# Minibinder design review: a HEPN domain protein from Hyphomicrobiales

A proline stands at the start of an alanine-rich helical face on the target, a HEPN domain-containing protein from Hyphomicrobiales. That face and a neighboring helix, which exposes a methionine and a leucine, form the site covered by a 66-residue minibinder. All structures here are predicted, and every effect on binding is a computational judgment of the modelled interface, with nothing measured.

Target sequence: MAFGMRRSDLQAMAQAKLDDATILLAHGRFSNAYYLAGYAVELGLKACIAAQVNAETIPDKEFIKKIYSHVFPELIGLAGLAAEFKRRKDENPAFAANWAIVSEWSPDVRYEQRDPMSAQLMLQAIIEPERGVLPWIKTFW

Starting binder: MRKLTREEVKEGFKEIVEIFEEMNLEYLLKKKNVKYLYIYFKAYAKGKGVDVEGISEKEFKDRVFN

The two are predicted to dock like this:
Amino acid sequence: MAFGMRRSDLQAMAQAKLDDATILLAHGRFSNAYYLAGYAVELGLKACIAAQVNAETIPDKEFIKKIYSHVFPELIGLAGLAAEFKRRKDENPAFAANWAIVSEWSPDVRYEQRDPMSAQLMLQAIIEPERGVLPWIKTFW
Amino acid sequence: MRKLTREEVKEGFKEIVEIFEEMNLEYLLKKKNVKYLYIYFKAYAKGKGVDVEGISEKEFKDRVFN
Repeated sequence: MAFGMRRSDLQAMAQAKLDDATILLAHGRFSNAYYLAGYAVELGLKACIAAQVNAETIPDKEFIKKIYSHVFPELIGLAGLAAEFKRRKDENPAFAANWAIVSEWSPDVRYEQRDPMSAQLMLQAIIEPERGVLPWIKTFW
Repeated sequence: MRKLTREEVKEGFKEIVEIFEEMNLEYLLKKKNVKYLYIYFKAYAKGKGVDVEGISEKEFKDRVFN
């Protein structure tokens, strides 16, 4: 495993990062809230990748290098979810729009000042129960 | 009918307004947030199978807020 962590550890870390982001948002810490919220999505996608790893197969070096990626579309592909992701976007335009907001995230946002609106939209695009990115991820993690 | 008219942009934005109201984010529907609203609009329209590549951020802003 690239992280040396179990699938359930990744799931718990994703939730912890999201809980932290929610607290930070409530206290006006918008840049850090935005940053941790995106990290929660990354950890959730990595849990989905862990779900795909066959214990009877040793991943090659190319696969291992890619799972350290912070690029969400690459992680979706590694998790084997490309078809499900396309289906979800096609059948739910609001999900596709929430994804477009979430996909603006990268680790480089830790060097950026984030306005309150972008942080609030990011959190809702991730957590909203019917159209949010993380609830969708949780159906596969 | 791949290319949107002015009226279709306004109608598409009304759908986005409803979504933002359901998320309790209607206070974000302001001109200063047009970059994020444009991103949302394009992705939403694409999800509905509507081609919006011919609509710039400036045109979107003008059609929605003016």

At the outset, the binder's second helix lays I39, Y40, A43, Y44 and K48 along the target's P93 to A100 stretch. Its first helix and the following loop reach target M117, Q120, L121, Q124, E128 and R131. Each candidate is made from the running best, initially this design, and mutations always refer to the binder.

## Candidate 1: K35R

K35R scores about level with the starting design. The lysine, in the second helix, has no lasting partner on the target, whereas the arginine forms a salt bridge with target E104. An exposed ion pair may repay little more than the cost of shedding water, which would explain the lack of gain. The mutation is not kept.

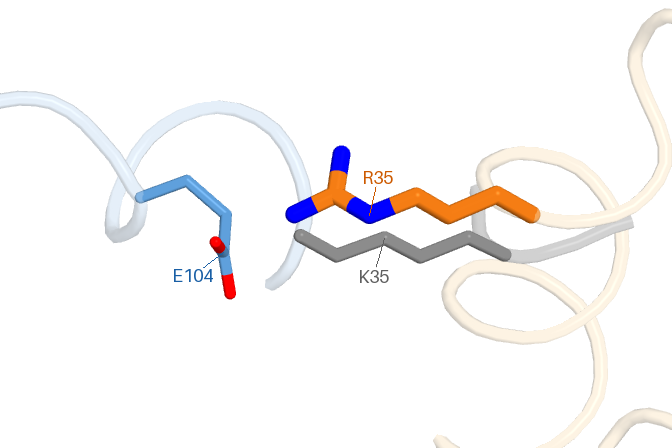
K35R beside target E104, with the old side chain in gray, the new one in orange and the target in blue. Only one of the repeated predictions is pictured each time, with dashes for its possible hydrogen bonds; the text counts only contacts that most of the models share.

## Candidate 2: M23K + I39V + K48L

M23K + I39V + K48L ranks far worse than the starting design. Beforehand, M23 in the first helix rests against target E128, while I39 and K48 in the second meet target A100 and P93. The mutant cannot be placed reliably, so its contacts are unknown. A lysine near a glutamate looks attractive, but charging position 23 and shortening position 39 may both remove useful nonpolar surface. No single mutation can be blamed.

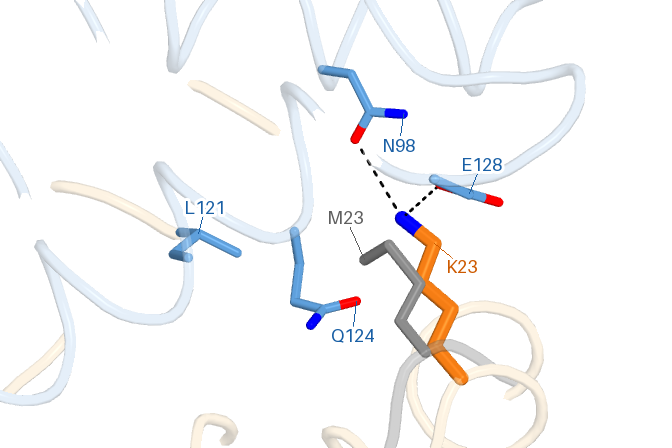
M23K with target N98, L121, Q124 and E128.

## Candidate 3: F20A + M23L + Y36F

With F20A + M23L + Y36F, predicted affinity is much lower. The original side chains lie against target L121, E128 and S118 respectively, and no dependable complex emerges once they change. Removing the F20 ring from the first helix is the most drastic step and could leave a hollow beside target L121, although the two milder substitutions may contribute.

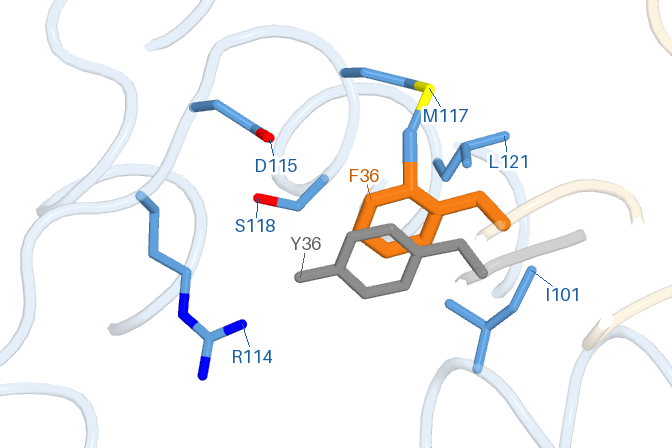
Y36F among target I101, R114, D115, M117, S118 and L121.

## Candidate 4: F20V + N33V + G47L

F20V + N33V + G47L scores far below the starting design, which remains the running best. In that design F20 meets target L121, loop residue N33 meets target M117, and G47 in the second helix grazes target K89, D90 and P93. The mutant's position on the target is uncertain. Valine may be too short to replace the ring, the loop may need its asparagine, or leucine may crowd position 47.

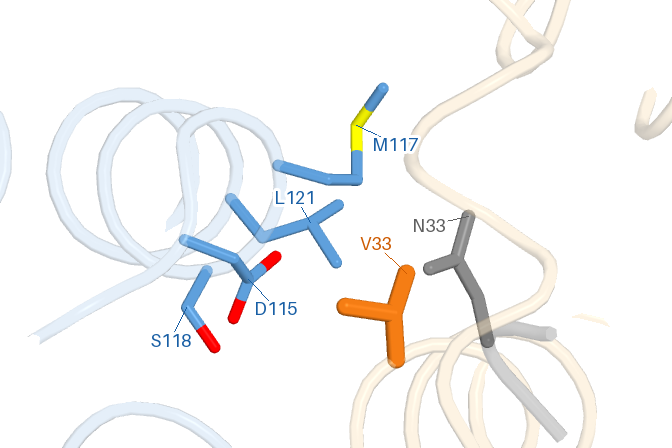
N33V near target D115, M117, S118 and L121.

## Candidate 5: Y36L

Y36L is predicted to improve binding and becomes the running best. The tyrosine, early in the second helix, leans on target S118. Leucine instead engages target L121, and binder Y40 now reaches that residue too. A compact aliphatic side chain plausibly suits this nonpolar spot and lets the nearby ring settle closer.

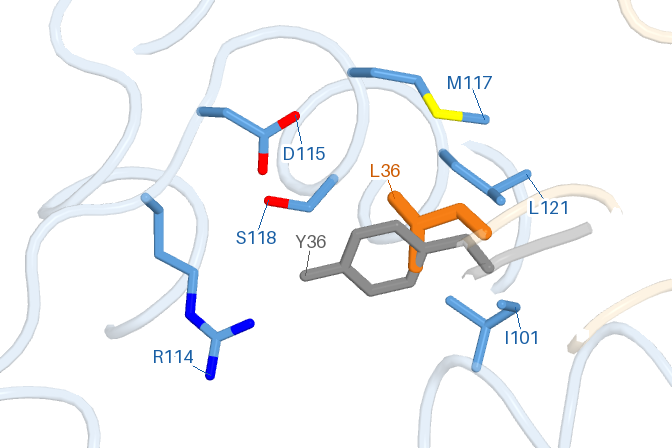
Y36L surrounded by target I101, R114, D115, M117, S118 and L121.

## Candidate 6: Y27E

The Y27E candidate is expected to be a much weaker binder than the running best. From the loop, Y27 both lies against target Q120 and hydrogen-bonds to it. With glutamate there, the prediction settles on no convincing arrangement. Glutamate could still accept a hydrogen bond, so the loss of the ring's broad surface or the added charge is a likely cause.

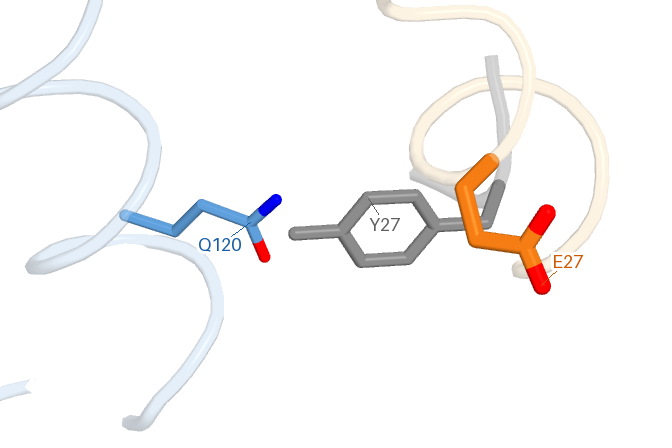
Y27E next to target Q120.

## Candidate 7: I19L + F20Y + L28M

I19L + F20Y + L28M is predicted to impair binding severely. In the running best, I19 and F20 in the first helix touch target A94 and L121, and loop residue L28 touches target M117. The mutant docks elsewhere: L19 meets target A83 and K86, M28 meets target E74 and L78, and Y20 lies on target G77 and A82, hydrogen-bonding to the backbone of that glycine. These conservative-looking changes apparently disfavor the original fit, and the new contacts do not compensate.

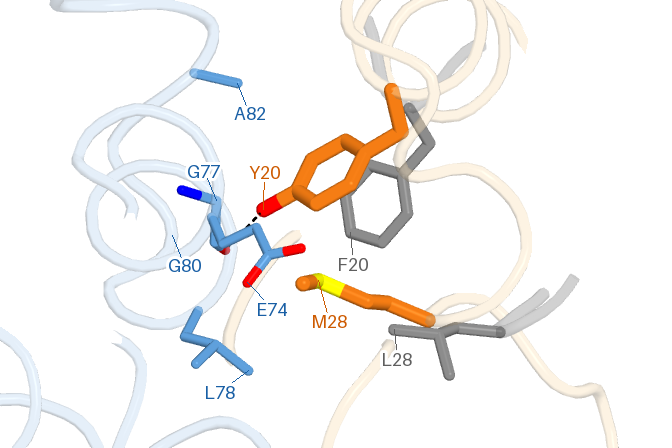
L28M and F20Y with target E74, G77, L78, G80 and A82, the old binder laid onto the new pose.

## Candidate 8: G47A

G47A scores above the running best and is carried forward with Y36L. Glycine only skims target K89, D90, P93 and A96, while the alanine methyl sits against the ring of target P93. Elsewhere, binder I39 gains contact with target A100 and I101, and the backbone of binder M23 hydrogen-bonds to target Q124. Alanine probably fills a small gap and steadies the second helix as well.

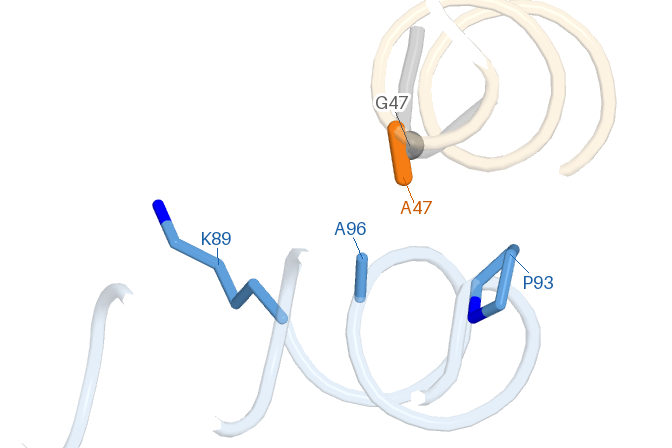
G47A facing target K89, P93 and A96.

## Candidate 9: Y40F

Y40F ranks far worse than the running best and is dropped. In the middle of the second helix, the tyrosine covers target A97, N98 and I101 and hydrogen-bonds to N98. Phenylalanine retains only A97. Binder E22 also loses its contact with target R131, and binder M23 its backbone bond to target Q124. In this particular design, the hydroxyl seems to help seat the ring, with effects that reach the first helix.

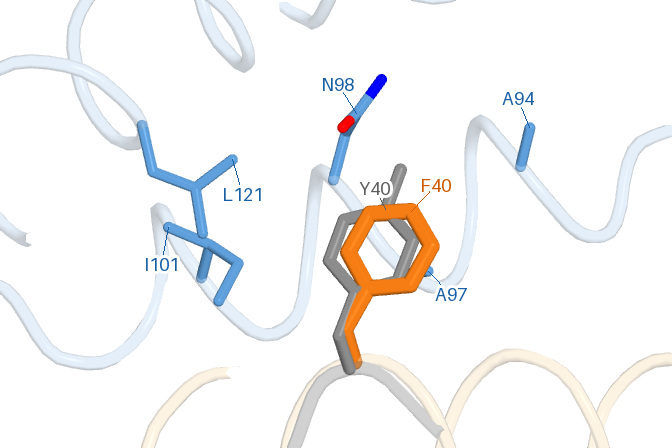
Y40F with target A94, A97, N98, I101 and L121.

## Candidate 10: L28V + K31P + A43G

For L28V + K31P + A43G, predicted affinity is higher, and all three mutations join the running best. In the loop, V28 keeps the leucine's contact with target M117 but gives up Q120, and position 31 has no steady partner before or after. In the second helix, A43 rests on target A97, whereas G43 merely brushes target P93, A96, A97 and A100.

Binder Y27, I39 and Y44 gain contacts with target M117, E104 and A97 respectively. Meanwhile binder I19 and E22 ease away from target A94 and R131, and binder M23 loses its backbone bond to target Q124. Glycine may let the helices approach more closely and proline may stiffen the loop, but the contributions cannot be separated.

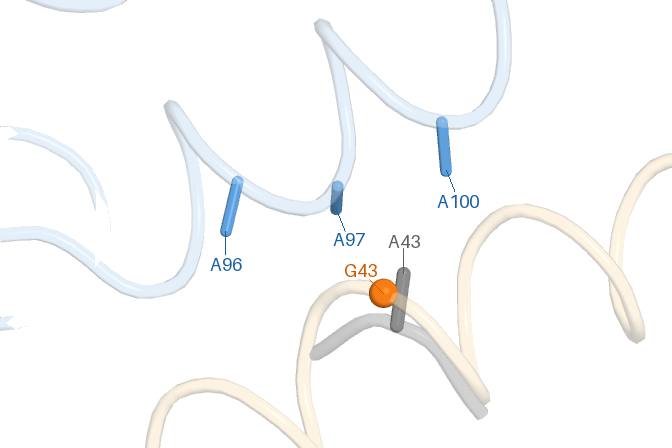
A43G opposite target A96, A97 and A100.

## Candidate 11: M23Q + I39W + Y40F

M23Q + I39W + Y40F scores far below the running best. Before the change, M23 lies along target Q124 and E128, I39 against target A100, I101 and E104, and Y40 over target A97 and I101. Afterwards there is no trustworthy placement. Tryptophan may be too bulky where the helices run close together, though the more polar residue at 23 or the change at 40 could also matter.

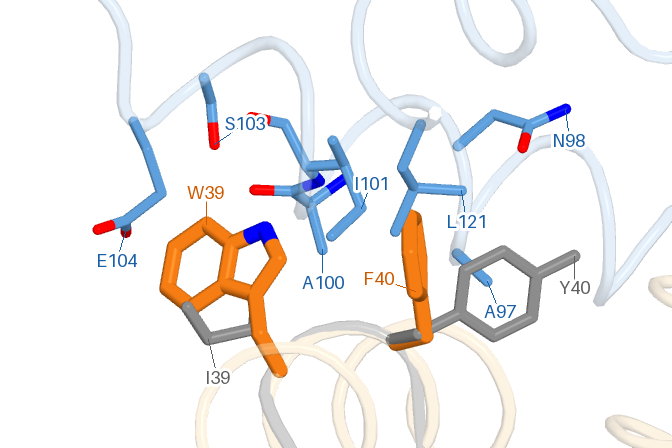
Y40F and I39W laid onto the earlier design's pose, near target A97, N98, A100, I101 and E104.

## Candidate 12: I19M

I19M is predicted to impair binding and is not retained. Both side chains make only glancing contact with target A94 and R131 from the first helix. Binder Y40 picks up target N98, while binder L25 loses target L121. These small shifts do not clearly explain the decline.

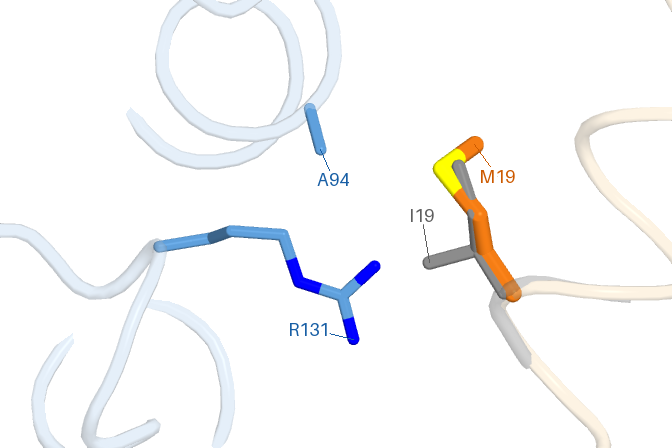
I19M beside target A94 and R131.

## Candidate 13: Y44P

Y44P gives a much lower predicted affinity. The tyrosine spans target P93, A94 and A97, and proline keeps P93 and A97 only. Binder A47 and K48 both come away from target P93. Proline lacks the backbone hydrogen that a helix needs, so it probably distorts this end of the second helix. Binder I19 regains target A94 and binder Y40 hydrogen-bonds to target N98, but neither rescues the candidate.

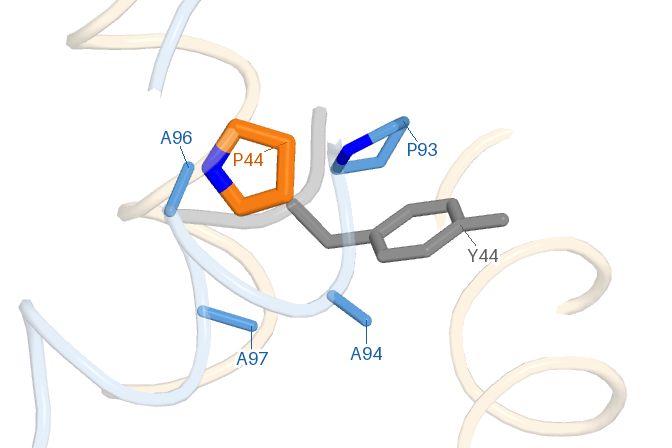
Y44P against target P93, A94, A96 and A97.

## Candidate 14: G12V + K35R + Y38F

The G12V + K35R + Y38F candidate is expected to be a stronger binder and takes over as the running best. Neither position 12, in the first helix, nor position 38, in the second, engages the target steadily before or after. Unlike the lysine, R35 forms a salt bridge with target E104, although it also approaches the like-charged target R114. Binder L25 loses contact with target L121.

K35R alone makes no clear difference in candidate 1, so the bridge cannot simply take the credit. V12 and F38 may firm up the binder's own fold, or arginine may be worth more in this background.

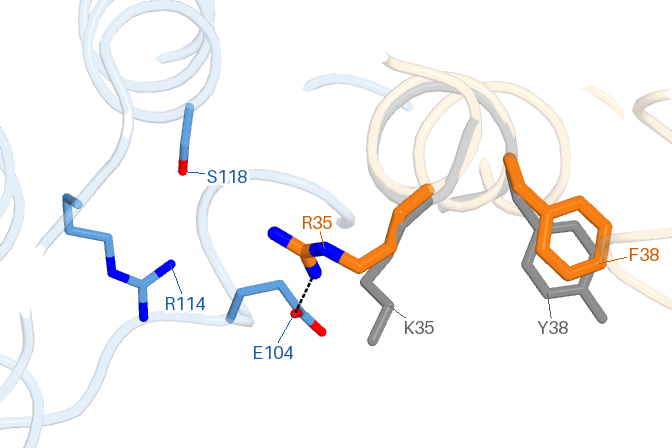
K35R and Y38F with target E104, R114 and S118.

## Candidate 15: I19D + L36H + Y40I

I19D + L36H + Y40I ranks far worse than the running best. In that design I19 leans on target R131, L36 on target M117 and S118, and Y40 on target A97 and I101. The mutant has no well-defined binding mode, so there is no evidence that aspartate pairs with the target arginine. Making two hydrophobic positions polar while removing a central ring probably sacrifices too much packing.

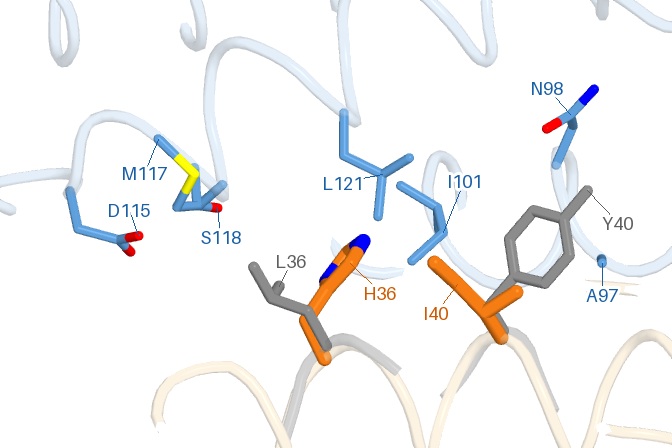
L36H and Y40I laid onto the earlier design's pose, near target A97, I101, M117, S118 and L121.

## Candidate 16: Y40F

Y40F leaves predicted affinity about unchanged this time, and the running best keeps its tyrosine. Phenylalanine preserves the contacts with target A97 and I101 and adds N98, while binder L25 recovers target L121. Unlike in candidate 9, the tyrosine being replaced has no steady hydrogen bond to target N98, which may be why its hydroxyl is now dispensable.

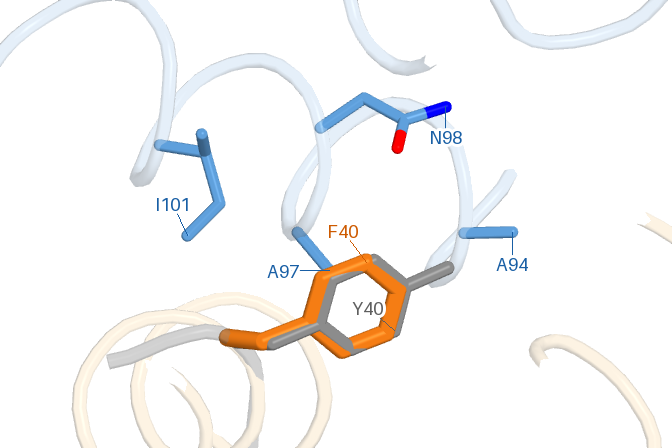
Y40F alongside target A94, A97, N98 and I101.

## Candidate 17: Y40I

Y40I scores far below the running best and is discarded. The tyrosine lies across target A97 and I101, and with isoleucine the binder finds no reliable seat. Since phenylalanine is tolerated in the same background, the position appears to need the reach and flat face of an aromatic ring, beyond hydrophobicity alone.

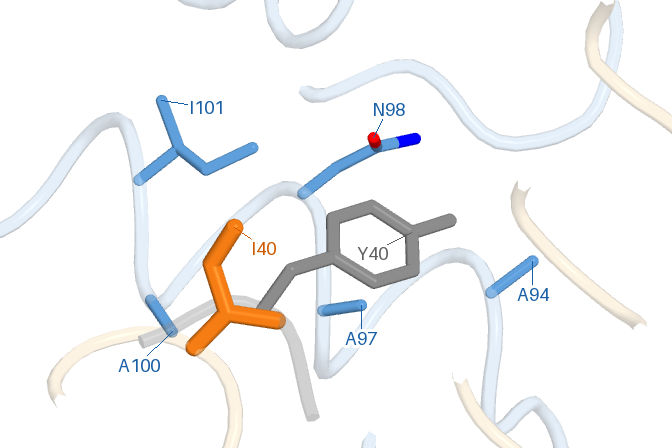
Y40I with target A94, A97, N98, A100 and I101.

## The overall best design

Candidate 14 is the overall best. It carries G12V + L28V + K31P + K35R + Y36L + Y38F + A43G + G47A, ranks far better than the starting design, and has a confidently predicted interface.

Final binder: MRKLTREEVKEVFKEIVEIFEEMNLEYVLKPKNVRLLFIYFKGYAKAKGVDVEGISEKEFKDRVFN

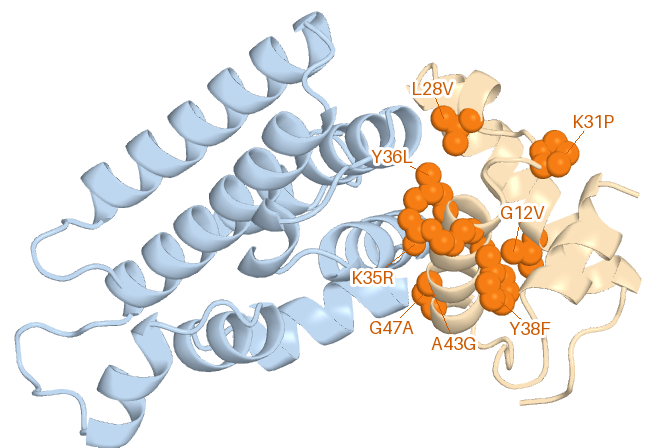
The whole final complex, with the target in pale blue, the binder in pale orange and the side chains that differ from the start as orange spheres.

## What this target wants from a binder

The predictions favor a helix fitted closely to the target's P93 to E104 face. On the binder, that means an aromatic ring at 40 over target A97 and I101, isoleucine at 39 beside target A100, and tyrosine at 44 across target P93, A94 and A97. Tyrosine is the safer ring at 40, because tolerance of phenylalanine depends on the background. Leucine at 36, near target M117 and S118, and alanine at 47, against target P93, each improve predicted binding on their own. Glycine at 43 and arginine at 35, the latter facing target E104, are favored only as parts of combinations.

Along the neighboring target helix, the favored design keeps binder F20 on target L121, binder M23 on target Q124 and E128, and binder Y27 on target M117 and Q120. Binder I19 and E22 meet target R131 through packing and a salt bridge. Single mutations support keeping Y27 and I19, while the evidence for F20, M23 and I39 comes only from combined changes.

The predictions argue against glutamate at 27, isoleucine at 40, proline at 44 and, less strongly, methionine at 19. With less certainty, they also discourage shrinking F20, making positions 19, 23 or 36 polar, and placing bulky side chains at 39 or 47.